# Reading a minibinder's interface, side chain by side chain

The target is a secreted protein with this sequence: MKKMLVASTMLFSVLIFGQEKSGAKQFWENLQKQCGKSFEGEVKEGAANDTFRDKKLVMHVRNCDENTIRIPFFVGDDKSRTWVLTYKNDRIQLKHDHRHEDGSEDKVTQYGGTTSNSGSSTLQFFPADQQTCDLIPNASANVWWITLDETSFTYNLRRIGSDRLFTVKFDITKVVPTPSAPWGWKG

The site combines strands, loops and a little helix, with hydrophobic patches set among charged side chains.

Our starting point is a 94-residue helical minibinder: GDEEVREELDDLRFPFIPDVLRDFGREAEKIFGSPEEARAAEEAAEKLLFDPALVRGERPEVSPEERRLVEELAEKTGNPRLARILRLLLALSR

Co-folded model of the target and the binder:
């Protein structure tokens, strides 16, 4: 009996120490470490859209649970946008939640995609999914990606086959005051 | 030709198509005298904006009333980006 207990203990210990986290899991955990914080950003690419260039850009890692992270993206006083990230089966899904000021859902909402692989601890790609293609036909070639390292979070969008790129970069070394809730927030 | 018009349209809508749709609604409310006409104008603009024909390199079909509403919206909006989007959509329609 004592020899069986020792063998079971050692086997259990080896299994625990022998496991490595995937890129997706490490990315997820690193993003979770930012929970509760708000960061200021700036447009790095996509110069043609002056609406964002004249506005204070803030992200807030507002709600984090085991499998969901919700990140409002504030564009001046426009509080319509939340990035909804979902972790499942070693994949991350990105959906865009869009709300009207009265809290009701926008017609064009819940679009995005799911990663096709584990990615890396600093980079995750989200090709447009079929639901996105049905909702927004001319977004069918969209690819979003997110980078996360010790100093920055970036949100990026490109259409495959086009030179068009949109990038917002947030400095995560400097926490800023948290804005009030995005429109339609229930928590 | 049509390809160049489609490329300019894509430049103007990129990256935030939901914002373009919201702007159609807000401008229609300012421009049209009745809520029913404003909704019809917004719906006409939305129909053109999301028409699958645009992705297929084809021309969306628009009724005479839909065209009138979108033309009036394009003419009267004080938003230059929105006006340009609407004019390009009309140029691609039949």
């Amino acid at each position: 009996m004592k020899k069986m207990l020792v063998a079971s203990t050692m086997l259990f210990s080896v299994l625990i120490f022998g496991q490595e986290k995937s890129g997706a899991k490490q990315f997820w955990e690193n993003l979770q470490k930012q929970c509760g914080k708000s960061f200021e950003g700036e447009v790095k690419e996509g110069a043609a859209n002056d609406t964002f260039r004249d506005k204070k850009l803030v992200m807030h890692v507002r709600n984090c649970d085991e499998n969901t992270i919700r990140i409002p993206f504030f564009v001046g006083d426009d509080k319509s946008r939340t990035w909804v990230l979902t972790y499942k089966n070693d994949r991350i899904q990105l959906k865009h939640d869009h709300r009207h000021e009265d809290g009701s859902e926008d017609k064009v909402t819940q679009y995005g995609g799911t990663t096709s692989n584990s990615g890396s601890s600093t980079l995750q790609f989200f090709p447009a999914d079929q639901q996105t293609c049905d909702l927004i036909p001319n977004a069918s070639a969209n690819v979003w990606w997110i980078t996360l390292d010790e100093t920055s979070f970036t949100y990026n969008l490109r259409r495959i086959g086009s030179d068009r790129l949109f990038t917002v970069k947030f400095d995560i070394t400097k926490v800023v005051p948290t804005p009030s809730a995005p429109w339609g927030w229930k928590g | 030709g049509d390809e160049e018009v489609r490329e300019e349209l894509d430049d103007l809508r990129f990256p935030f198509i939901p914002d373009v749709l919201r702007d159609f609604g807000r401008e229609a409310e300012k421009i049209f005298g009745s809520p029913e006409e404003a909704r019809a104008a917004e719906e006409a603009a939305e129909k053109l904006l999301f028409d699958p024909a645009l992705v297929r390199g084809e021309r969306p079909e628009v009724s005479p009333e839909e065209r009138r509403l979108v033309e009036e919206l394009a003419e009267k909006t004080g938003n230059p980006r929105l006006a340009r989007i609407l004019r390009l959509l009309l140029a691609l329609s039949r």

Every structure and binding verdict here comes from computation, not experiment. Each candidate is made from the best design so far, the template, and compared with it. Mutations always belong to the binder and carry forward only when a candidate becomes the template.

## The helices facing target V108 and P137

Problem: L21 grazes target V108, and E46 forms a salt bridge with target K107. Does L21F+E46M improve complementarity at the interface?

Solution: No, predicted binding worsens. The model cannot place this candidate reliably, so its contacts are unknown. Lost charge pairing and crowding by the ring are both plausible causes.

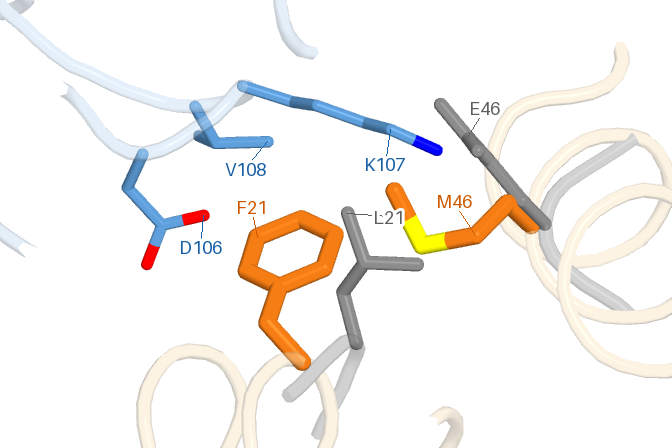
L21F+E46M laid onto the template's pose near target D106, K107 and V108, with old side chains gray, new ones orange and target residues blue. Throughout, dashed lines are the polar contacts of just the one model drawn; the text counts only contacts that most of the models share.

Problem: F50 rests against target V108, while V70 has no lasting target contact. Would F50L+V70I be a step backward?

Solution: No, it is a large predicted step forward, and becomes the template. L50 brushes target V108, L135, I136 and P137, I70 stays off the interface, and binder P52 now meets target P137. Perhaps the smaller leucine lets neighbouring residues settle closer, though this pair cannot separate the two mutations.

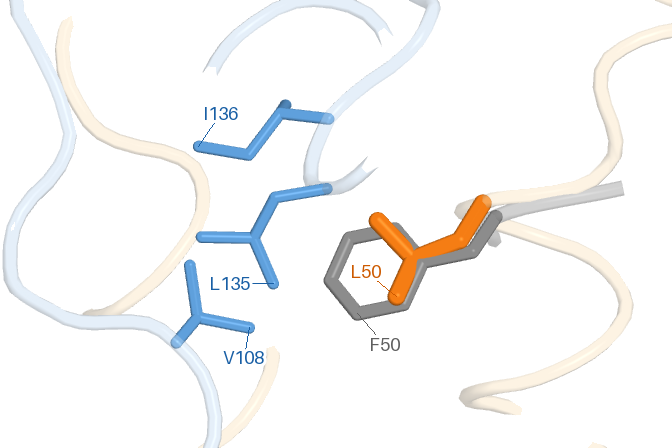
F50L beside target V108, L135 and I136.

Problem: L21 now leans on target V108, and L50 skims the hydrophobic patch around target I136. Would L21A+L50N be expected to bind less well than the template?

Solution: Yes, weaker binding is predicted. A21 loses steady contact, N50 meets target P137, and several other contacts rearrange. A polar amide may be a poor match for this greasy patch.

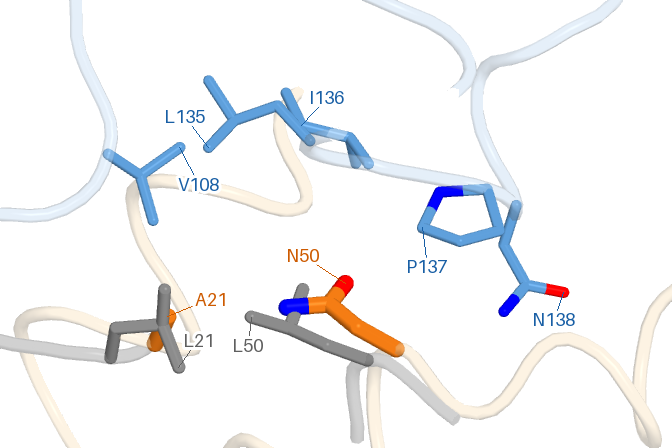
L21A+L50N with target V108 and L135 through N138.

Problem: L21 again starts against target V108, whereas D51 has no steady partner. Can you tell whether L21A+D51S damages the interface?

Solution: It is predicted to benefit binding, so both mutations enter the template. A21 lightly touches target V108, S51 grazes target P137 and N138, and binder E42 pairs with target K107. Since L21A is acceptable here, suspicion for the previous result falls on L50N.

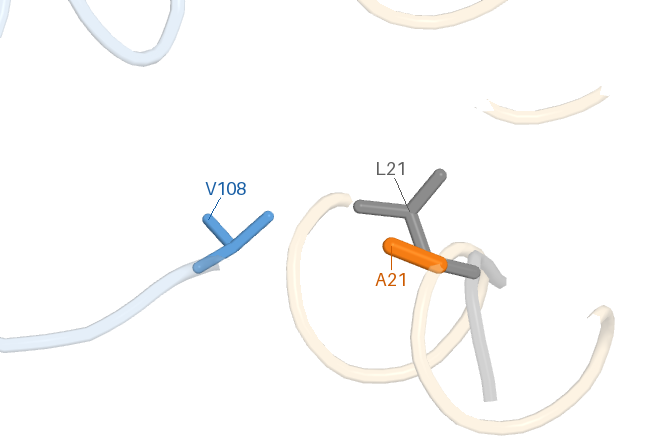
L21A next to target V108.

Problem: E46 now only skims target K107 and V108, and P52 sits on target P137. Does E46F+P52K improve the fit?

Solution: No, predicted binding worsens greatly. The binder adopts a different pose, with F46 against target F125 and V143, and K52 pairing with target E45 and touching target L165. Losing the proline contact while exposing an aromatic ring may undermine the original arrangement.

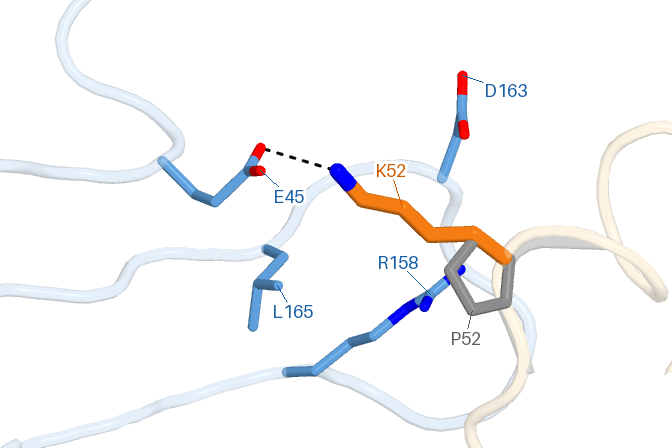
P52K near target E45, R158, D163 and L165, with the template laid onto the candidate's pose.

## The binding loop and its flanking contacts

Problem: P15 lies against target F166, and S51 brushes target P137 and N138. Would P15A+S51D set this binder back?

Solution: No, the prediction is more like standing still, and the template stays. A15 keeps the F166 contact, while D51 has no steady partner. Restoring aspartate seems to cost little, which suggests that L21A mattered more in the earlier L21A+D51S gain.

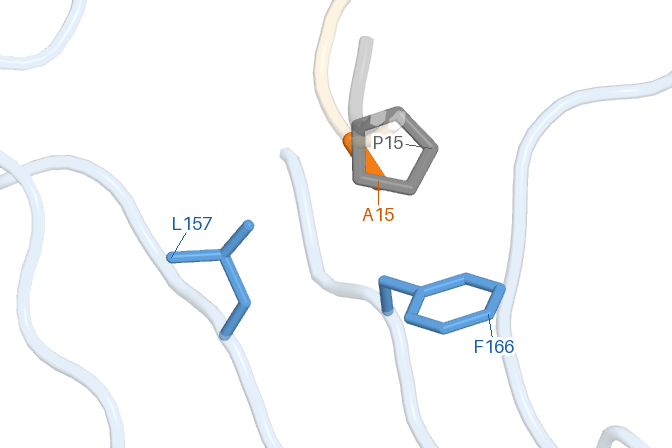
P15A beside target L157 and F166.

Problem: E7 holds target R164 through a salt bridge and a backbone hydrogen bond. R22 pairs with target D78, hydrogen-bonds to target S80 and lies against target D106, though near the like charge of target R81. Is weaker binding to be expected from E7Y+R22S?

Solution: Yes, much weaker binding is expected. Y7 merely rests on target R164, and S22 makes a hydrogen bond to target D106. Both positions surrender their charge pairing, which probably outweighs any relief from repulsion.

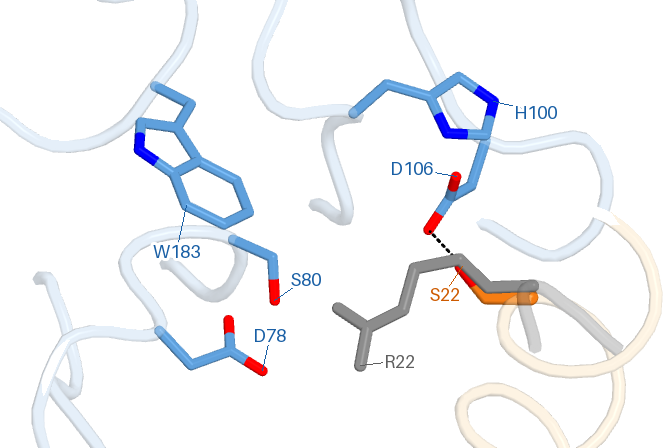
R22S among target D78, S80, H100, D106 and W183.

Problem: D19 forms a salt bridge with target R81, and L50 nestles against target I136. Would you say D19E+L50F harms the interface?

Solution: Yes, predicted binding suffers badly. Yet E19 keeps the bridge, and F50 touches target V108 and I136, so the contacts alone do not explain it. Together with the earlier F50L candidate, this suggests phenylalanine is too bulky here, although the longer glutamate may contribute.

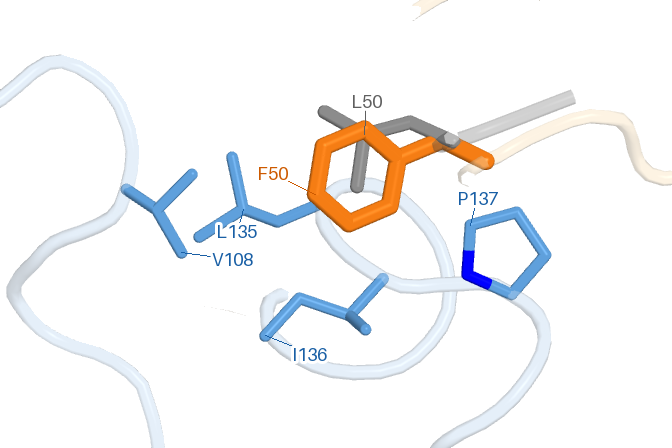
L50F against target V108, L135, I136 and P137.

Problem: D10 pairs with target R159 and touches target R164, while V55 covers target P137 and N138. Does D10Q+V55Q make the surfaces more complementary?

Solution: No, modelled binding worsens. Q10 trades the salt bridge for a hydrogen bond, while Q55 keeps valine's partners and adds a hydrogen bond to target S140. That addition may not repay the lost charge.

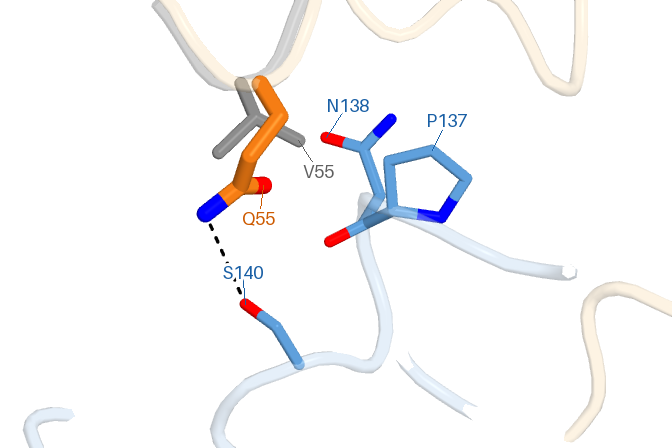
V55Q with target P137, N138 and S140.

Problem: A21 just reaches target V108, and L50 contacts target I136. Would A21Q+L50P be a step backward?

Solution: Yes, computed binding worsens sharply, and no trustworthy pose emerges. Both positions are helical: proline could distort the backbone at 50, and glutamine could be too large or polar at 21.

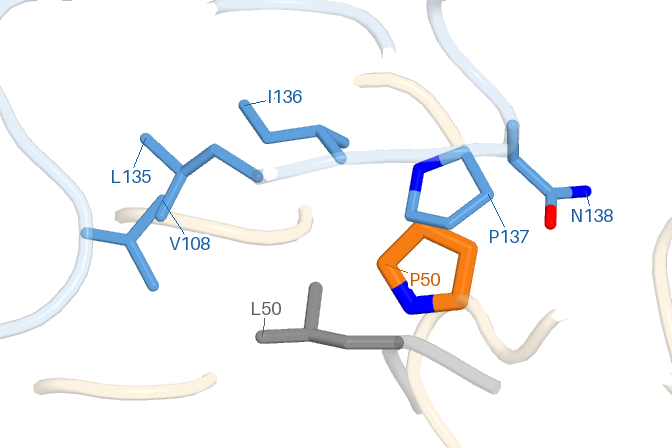
L50P laid onto the template's pose near target V108 and L135 through N138.

## Around the target's strands and neighbouring loops

Problem: D11 pairs with target R164, and F14 lies across target L157, R164 and L165. Would D11E+F14V be expected to bind less well?

Solution: Yes, far weaker binding is predicted. E11 retains the salt bridge, but V14 only grazes target N142, L157 and R159. The likelier cause is the missing ring, whose broad surface valine cannot replace.

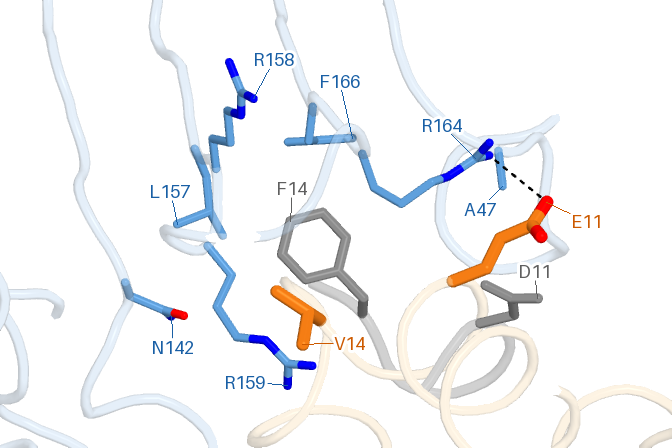
D11E+F14V near target N142, L157, R159, R164 and F166.

Problem: D10 bridges to target R159 and touches target R164, while the binder's own R81 rests on target N49. Can you tell whether D10E+R81Q damages the interface?

Solution: Predicted binding holds, and we keep the existing template. E10 preserves aspartate's contacts, and Q81 still brushes target N49. Either acid seems workable at position 10.

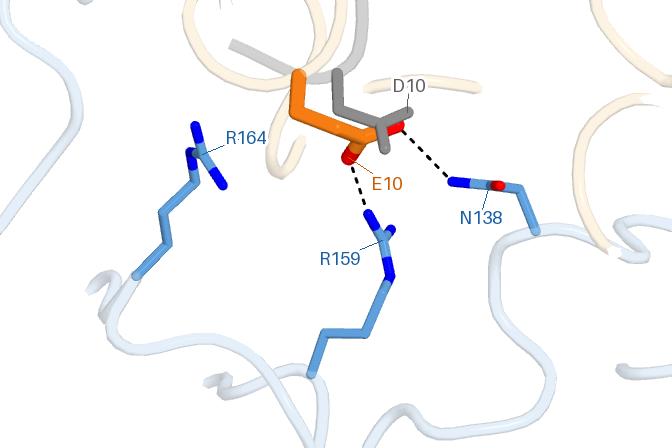
D10E beside target N138, R159 and R164.

Problem: P15 contacts target F166, and binder R81 contacts target N49. Does P15L+R81Y improve complementarity?

Solution: No, predicted binding worsens. L15 still meets target F166, and Y81 skims target N49. Other contacts shift: binder D10 loses its bridge to target R159, and binder D19 approaches the like charge of target D78. The new side chains may nudge the binder out of register.

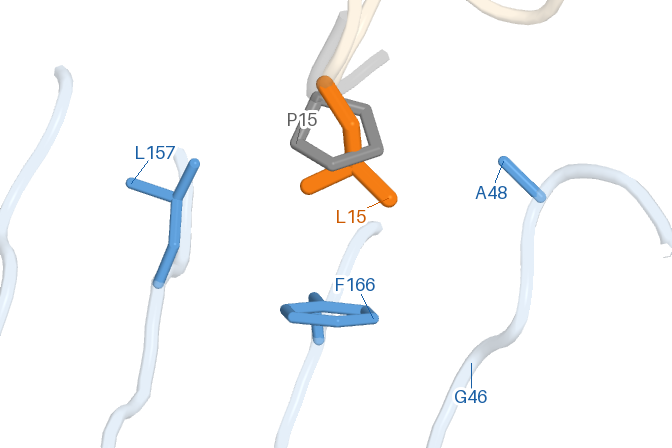
P15L among target G46, A48, L157 and F166.

Problem: R13 lies against target N138, and F16 against target F52. Would R13I+F16T set the binder back?

Solution: No, it is a predicted step forward, and becomes the template. I13 only brushes target N138, while T16 touches target T51 and F52 and hydrogen-bonds to target N49. Binder F14 gains a backbone hydrogen bond to that same asparagine. A small polar side chain plausibly lets the two loops draw together, though I13 may share the credit.

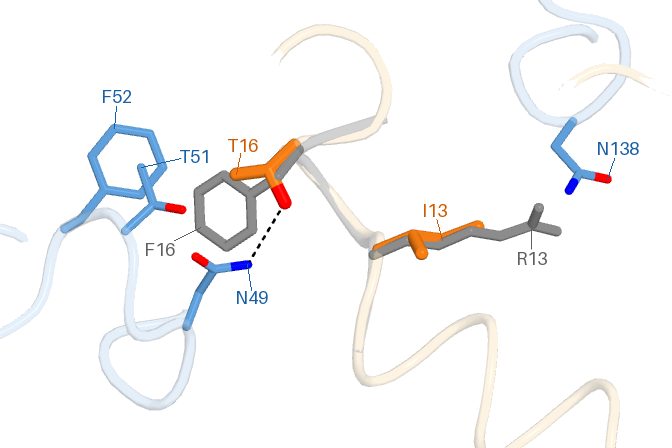
R13I+F16T with target N49, T51, F52 and N138.

Problem: P15 now touches target N49 and F166, and R26 grazes target W183. Should we expect P15A+R26K to bind less well?

Solution: No, comparable binding is expected, and the template is unchanged. A15 keeps the F166 contact, while K26 has no steady partner. The contacts given up appear to be peripheral.

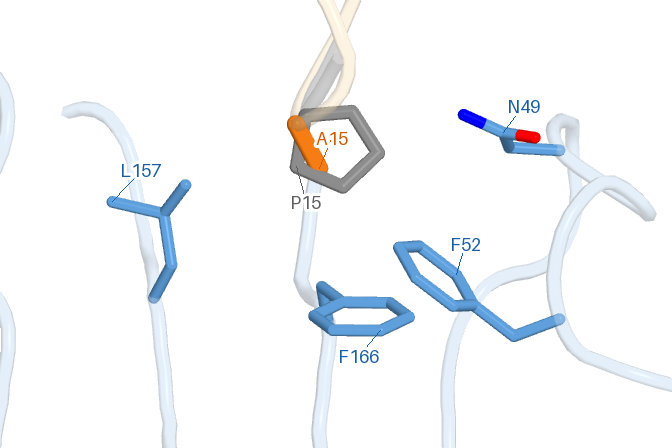
P15A near target N49, F52, L157 and F166.

Problem: D10 now pairs with target R159 and R164, and E42 with target K107. Would you say D10E+E42W harms the interface?

Solution: Yes, predicted binding suffers. E10 still touches target R164 but bridges only to target R159, and W42 scarcely reaches target K107. Since D10E is tolerated in an earlier candidate, losing E42's charge is the stronger suspect, though the missing R164 bridge may also count.

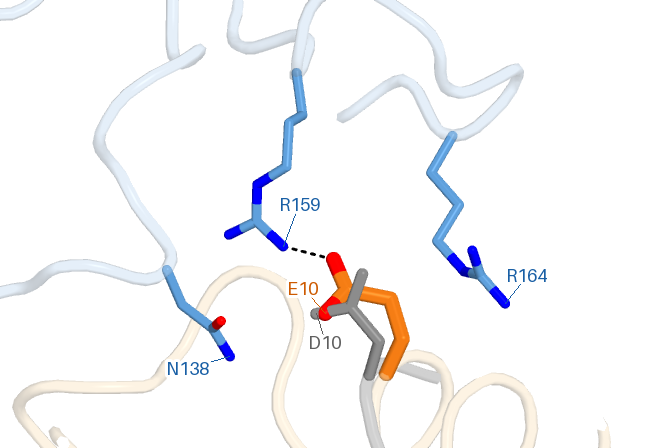
D10E facing target N138, R159 and R164.

## The whole interface

The best design carries R13I+F16T+L21A+F50L+D51S+V70I and is predicted to bind far better than the start, with a confidently modelled interface.

Its sequence is: GDEEVREELDDLIFPTIPDVARDFGREAEKIFGSPEEARAAEEAAEKLLLSPALVRGERPEVSPEERRLIEELAEKTGNPRLARILRLLLALSR

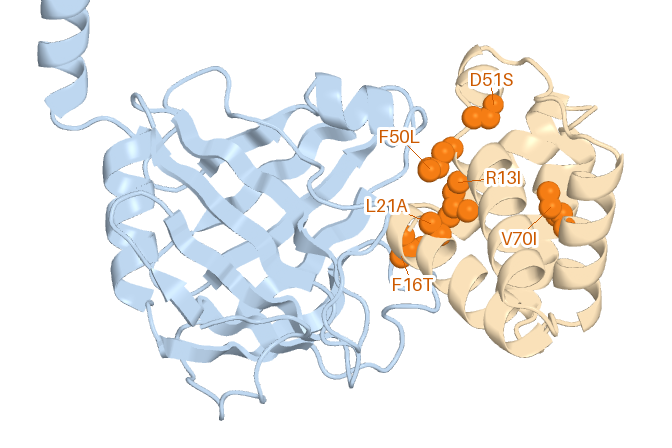
The final complex, with the target pale blue, the binder pale orange and side chains that differ from the start as orange spheres.

What does this target want? Because the mutations come in pairs, preferences at single positions are inferences. The predictions favor acids at binder positions 7, 10 and 11 facing target R159 and R164, at 19 facing target R81, and at 42 and 46 facing target K107. Arginine at 22 answers target D78 and D106.

In the binder's loop, they favor an aromatic ring at 14, compact proline or alanine at 15, and a small hydrogen-bonding residue such as threonine at 16. Toward target V108, I136 and P137, they favor modest hydrophobic side chains: binder A21, L50, P52 and V55, alongside the unvaried I17 and P18.

They disfavor removing paired charges, shrinking the ring at 14, adding bulk at 15 or 21, and placing an aromatic ring, a polar amide or proline at 50.